# Reading a nanobody interface with a cyclophilin-like fold protein

The starting design was a 121-residue nanobody modelled against a cyclophilin-like fold protein from Prolixibacteraceae, possibly one domain of a larger chain.

Target: MKIRIHSKNTVLTATLNESKTAINFAALLPVNLNLDDYGQSSKISKLAQRLDVTDADDGFAPKAGDIIYFAPLGNIAIFYEDVKYSSGLIKIGELDGNAKALKAIENIKARIDLTEQDAYNVLSMLKNKELQEDE

Starting nanobody: QVQLQESGGGLVQPGGSLRLSCAASGRISSNSVMSWFRQAPGKEREFVATAYGDDDETFYADSVQGRFTVSRDNAKNTVYLQMNSLKPEDTAVYYCAISDDRGSSFGFDYWGQGTQVTVSS

All structures and outcomes here were computed, so the verdicts reflect predicted interfaces and no measured affinities. Numbering is sequential along each chain, with no antibody scheme.

The binder's Val33, Phe47, Tyr52, Phe59, Ser99 and Phe108 gathered around a target loop carrying Ala71, Pro72 and Leu73. In CDR2, Asp55 and Glu57 formed salt bridges with target Arg50. In CDR3, Phe106 lay against the target's strand residues Tyr38, Ile44 and Phe70.

## 1. T50V+S105Y

When evaluated, T50V+S105Y was predicted to bind more weakly than the starting design. Binder Thr50 had grazed target Pro72, and Ser105 had made a backbone hydrogen bond to target Asn75. The mutant could not be placed reliably, so either the hydroxyl lost at 50 or the ring added at 105 may have been responsible.

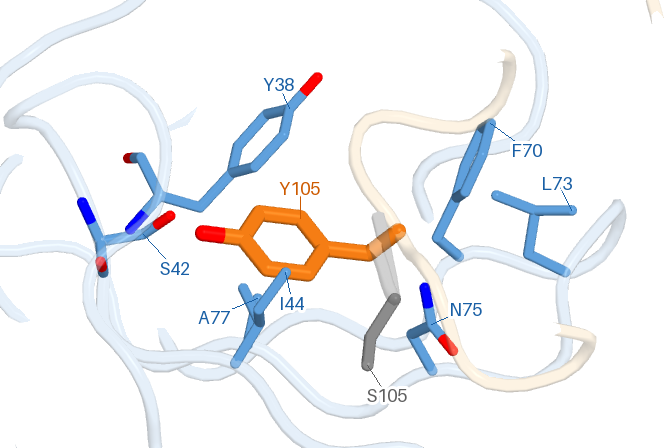
S105Y overlaid on the earlier pose near target Tyr38, Ile44 and Asn75, with the old side chain gray, the new one orange and target residues blue. The close-ups each come from a single predicted structure, whose polar contacts are dashed; a bond that most other predictions lack is treated as absent in the text.

## 2. Y52F+S104G

With Y52F+S104G adopted, the target was expected to be held more tightly, and this mutant became the current lead. Binder Tyr52 had rested on target Arg50 and Pro72 and hydrogen-bonded to the Ala71 backbone. Phe52 gave up that bond but extended its packing to Leu73, while binder Thr50 gained a hydrogen bond to the Pro72 backbone.

Position 104 made no lasting contact before or after. A less polar ring may have suited the target loop, or glycine may have relaxed CDR3, but the pair cannot be separated.

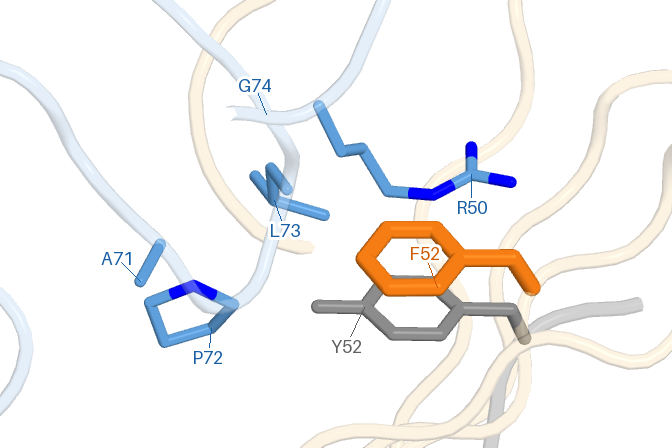
Y52F beside target Arg50, Ala71, Pro72 and Leu73.

## 3. T50I+D55Y

Mutant T50I+D55Y, assessed against the target, showed a large loss in predicted affinity. No dependable pose emerged, but isoleucine lacks the hydroxyl with which Thr50 could bond to target Pro72, and tyrosine cannot replace the salt bridge from Asp55 to target Arg50. Either loss could have mattered.

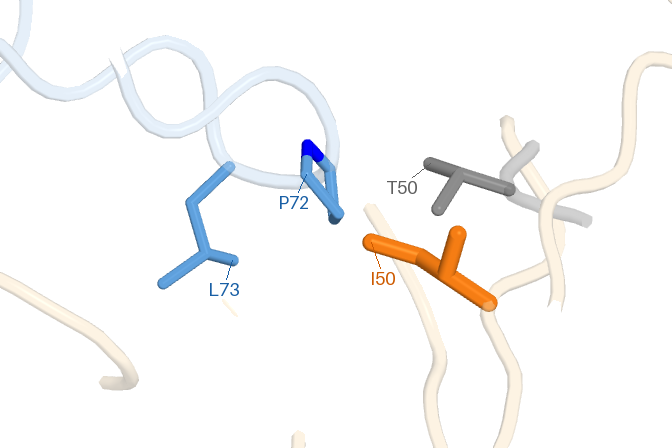
T50I beside target Pro72 and Leu73.

## 4. S105M

Engineered into the current lead, S105M loosened modelled binding. Binder Ser105 had no persistent target contact in this lead, and methionine only brushed target Tyr38. The longer, greasier side chain probably found too little surface to bury itself against.

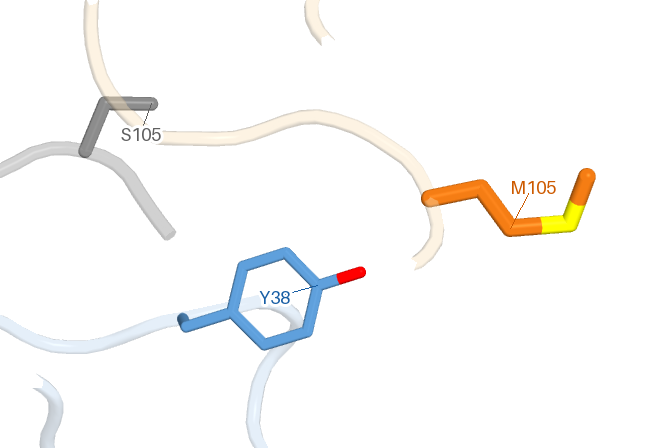
S105M near target Tyr38, with the old binder overlaid on the new pose.

## 5. V33F+F106S

The model estimated that V33F+F106S greatly diminished binding. Binder Val33 had touched target Leu73, while Phe106 had covered target Tyr38, Ile44 and Phe70 and made a backbone hydrogen bond to Tyr38. With the new pose uncertain, crowding at 33 and lost hydrophobic cover at 106 were both plausible causes.

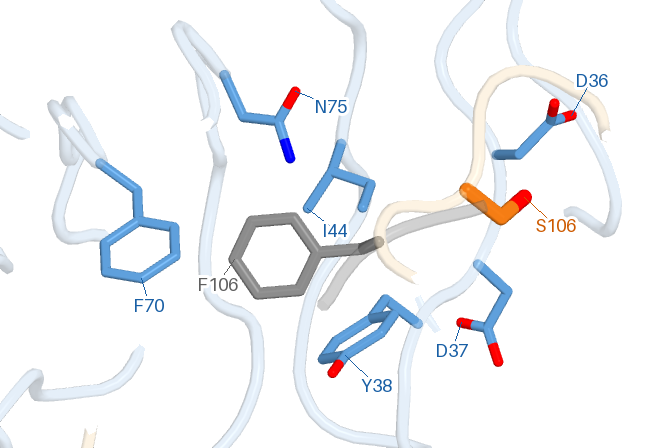
F106S beside target Tyr38, Ile44 and Phe70.

## 6. F52M+S99R

On evaluation, F52M+S99R was predicted to bind far more weakly than the current lead. Both original binder residues had contacted target Leu73, and the mutant found no convincing placement. Flexible methionine may have replaced the flat ring poorly, and arginine may have forced bulk and charge against a nonpolar spot.

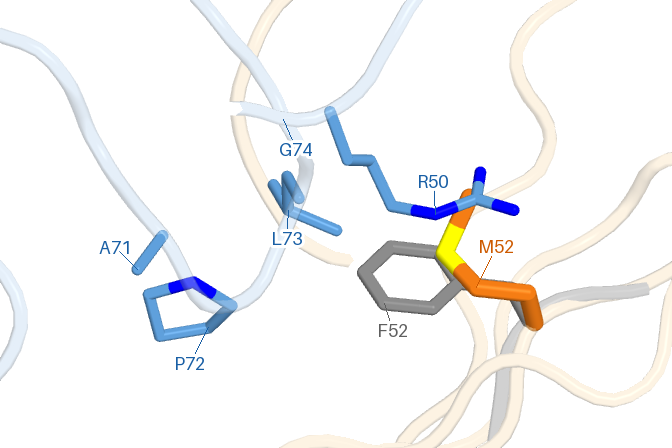
F52M overlaid on the earlier pose near target Arg50, Pro72 and Leu73.

## 7. S99R+S105H

Had S99R+S105H been adopted, the target would have been held much more weakly, by prediction. Its contacts could not be trusted. Binder Ser99 had sat against target Leu73 while Ser105 had no steady partner, so suspicion fell on the recurring arginine, although it was never tested alone.

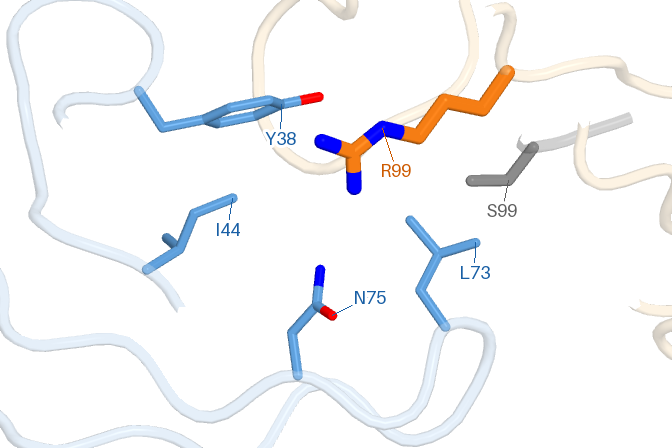
S99R near target Tyr38, Ile44, Leu73 and Asn75.

## 8. F52V

Mutant F52V, modelled against the target, gave a large loss in computed affinity. As a single substitution, it showed that binder position 52 mattered in its own right. No reliable pose remained, probably because valine is too short to span target Arg50, Pro72 and Leu73 as the ring had.

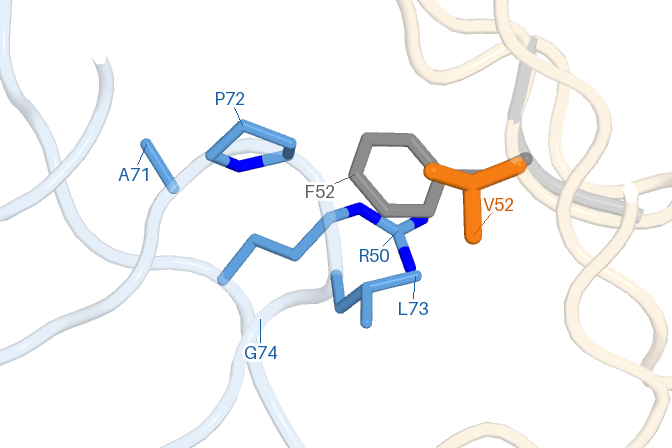
F52V overlaid on the earlier pose beside target Arg50, Pro72 and Leu73.

## 9. F52I+G104D

Built into the current lead, F52I+G104D sharply loosened predicted binding and left the placement unresolved. Isoleucine branches near the backbone like valine and may likewise have failed to cover the target's Pro72 loop. Binder Gly104 had no stable contact to lose, but aspartate could have altered the shape of CDR3.

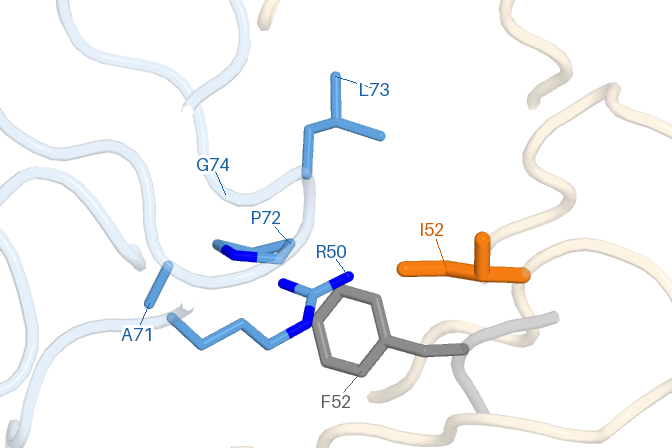
F52I beside target Arg50, Pro72 and Leu73.

## 10. F52Y+F59W

The model estimated that F52Y+F59W cut binding severely, and it offered no trustworthy pose. Binder Phe59 had fitted against target Val53, Ala71 and Pro72, where tryptophan may have been too large. Tyr52 had been accommodated in the starting design, but its returning hydroxyl could also have disturbed the newer packing.

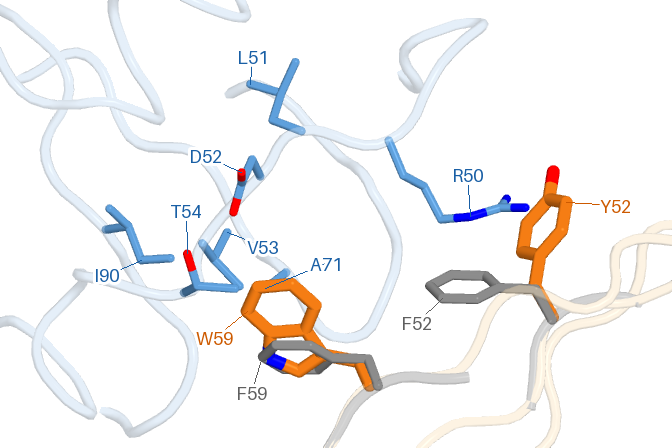
F52Y+F59W overlaid on the earlier pose near target Arg50, Val53 and Ala71.

## 11. F52Y+G104Y

Once evaluated, F52Y+G104Y was predicted to bind far more weakly than the current lead. It put a hydroxyl back beside the target's Pro72 loop and replaced a flexible, noncontacting glycine with a bulky ring. Without a credible pose, the contacts could not explain which mattered more.

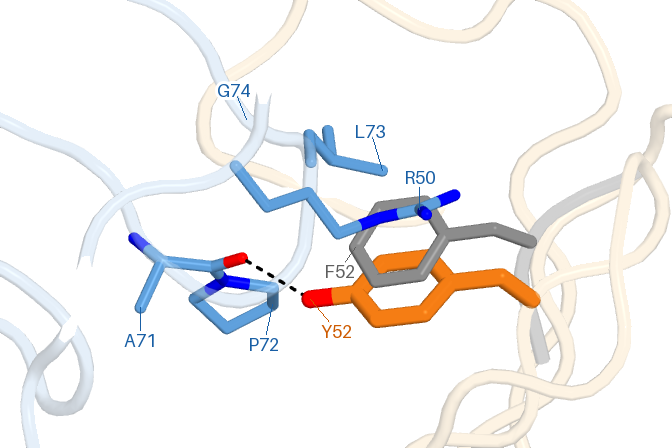
F52Y beside target Arg50, Ala71, Pro72 and Leu73.

## 12. V33S

With V33S adopted, the target was expected to be held more tightly, and this mutant became the current lead. Binder Val33 had pressed on target Leu73, whereas serine only skimmed it, so direct contact did not explain the gain.

The smaller residue may have let its neighbours settle differently. In the new lead, binder Phe106 lay on target Ile44 and Lys46 and made a backbone hydrogen bond to Asn75.

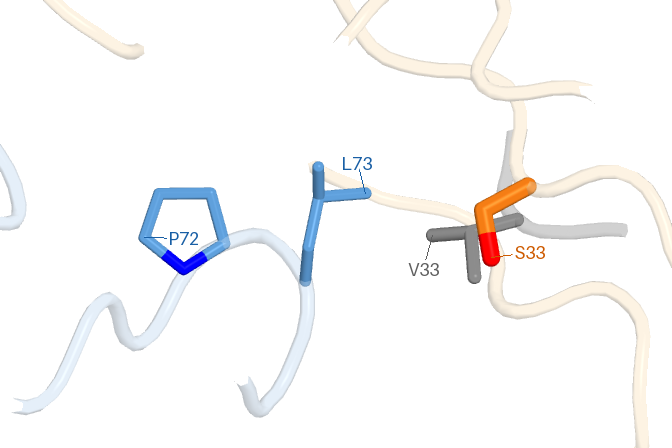
V33S beside target Pro72 and Leu73.

## 13. F106L+G107M

Mutant F106L+G107M, assessed against the target, showed essentially no change in predicted affinity and was not kept. Binder Leu106 retained the contacts with target Ile44 and Asn75 but traded Lys46 for Ser45. Met107 replaced glycine's glancing contacts with packing against target Tyr38 and Phe70, while binder Glu44 left target Lys84. Gains and losses may have cancelled.

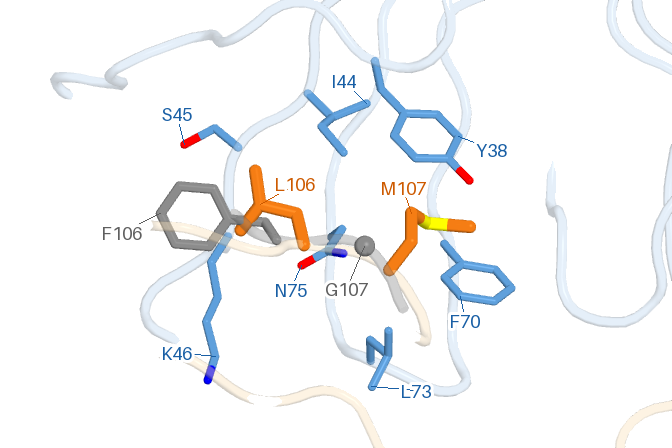
F106L+G107M among target Tyr38, Ile44, Ser45, Lys46 and Phe70.

## 14. G107M

Engineered alone into the current lead, G107M roughly preserved modelled binding, so the lead stood. Methionine settled against target Tyr38, Ile44 and Phe70, and binder Phe108 reached target Pro72. There was evidently room for a side chain, but extra packing brought no clear benefit.

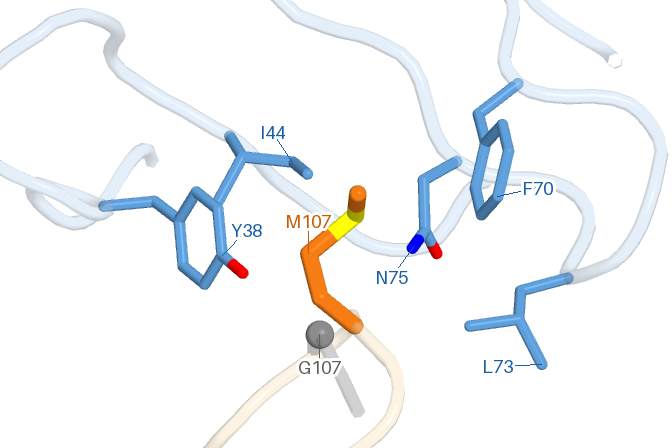
G107M beside target Tyr38, Ile44 and Phe70.

## 15. F59S+F106V

The model estimated that F59S+F106V diminished binding. Binder Phe59 had leaned on target Val53 and Ala71, while serine scarcely reached Ala71. Val106 kept the backbone bond to target Asn75 and touched Tyr38 and Ile44, but lost Lys46. Removing both rings probably cost buried surface, and binder Glu46 now sat near target Asp58, a possible repulsion.

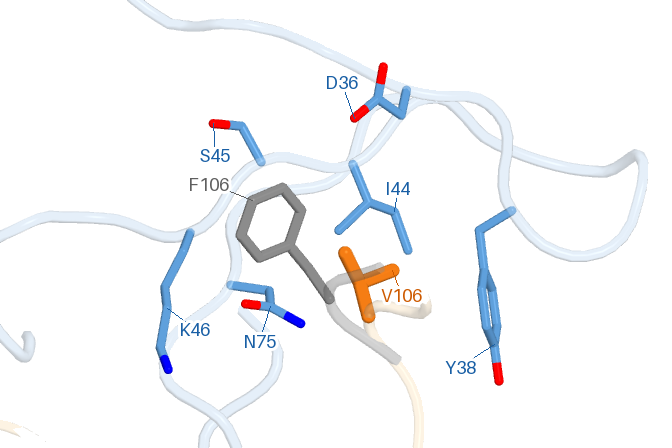
F106V near target Tyr38, Ile44, Lys46 and Asn75.

## 16. F59V+F106Y

When evaluated, F59V+F106Y was predicted to bind more strongly than the current lead, which it replaced. Binder Tyr106 kept the contacts with target Ile44, Lys46 and Asn75, spread onto Asp36, Tyr38 and Ser45, and hydrogen-bonded to Asp36. Val59 only grazed target Val53 and Ala71.

Elsewhere, binder Phe37 met target Pro72, and binder Asp54 lost a salt bridge to target Lys46. Tyrosine seemed the likelier source of the gain, since it offers both a ring and a hydroxyl to this partly polar surface, but neither substitution was isolated.

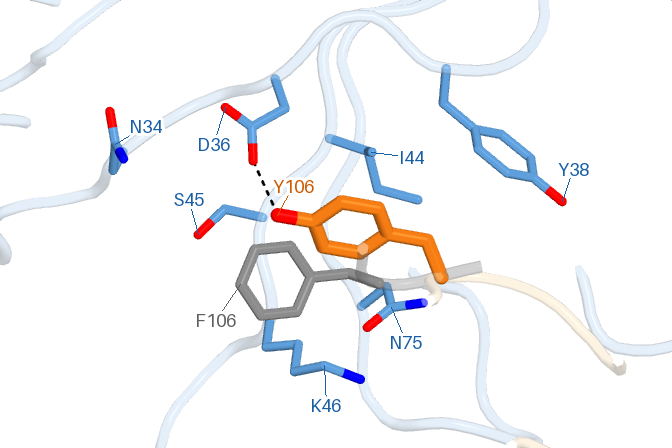
F106Y among target Asp36, Tyr38, Ile44, Ser45 and Lys46.

## What the predictions favored

The best design overall carried V33S+Y52F+F59V+S104G+F106Y. Its predicted binding was far better than the start's, and its interface was modelled with confidence.

Final nanobody: QVQLQESGGGLVQPGGSLRLSCAASGRISSNSSMSWFRQAPGKEREFVATAFGDDDETVYADSVQGRFTVSRDNAKNTVYLQMNSLKPEDTAVYYCAISDDRGGSYGFDYWGQGTQVTVSS

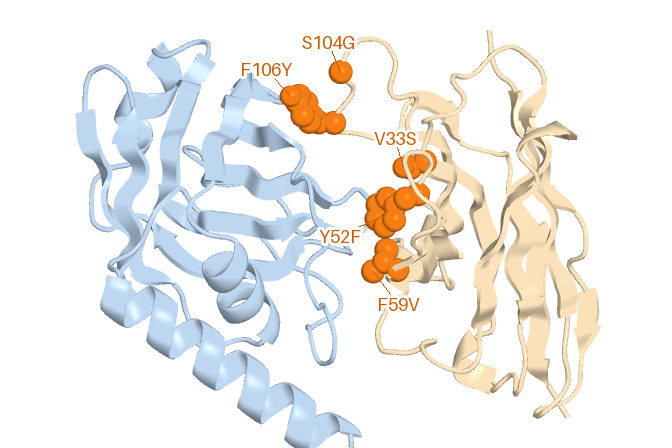
The whole final complex, with the target pale blue, the binder pale orange and side chains that differ from the start as orange spheres.

The predictions favored enclosing target Pro72 and Leu73 with the binder's Phe37, Phe47, Phe52 and Phe108, supported by small residues at 33 and 99 and a hydrogen-bonding Thr50. Acidic partners for the target's basic residues completed the rim: binder Asp54 and Asp55 for Arg50, and Asp101 for Lys46. On the target's strands, the best design used tyrosine at 106 to cover Ile44 and bond to Asp36, with glycine nearby at 104.

The clearest thing to avoid was replacing Phe52, and methionine at 105 was also disfavored on its own. Bulky residues at 33, 99 or 104, tryptophan at 59, and removal of the polar groups at 50 or 55 fared poorly too, though only in paired substitutions. Overall, the predictions favored well-placed aromatic rings with small neighbours over simply adding hydrophobic bulk.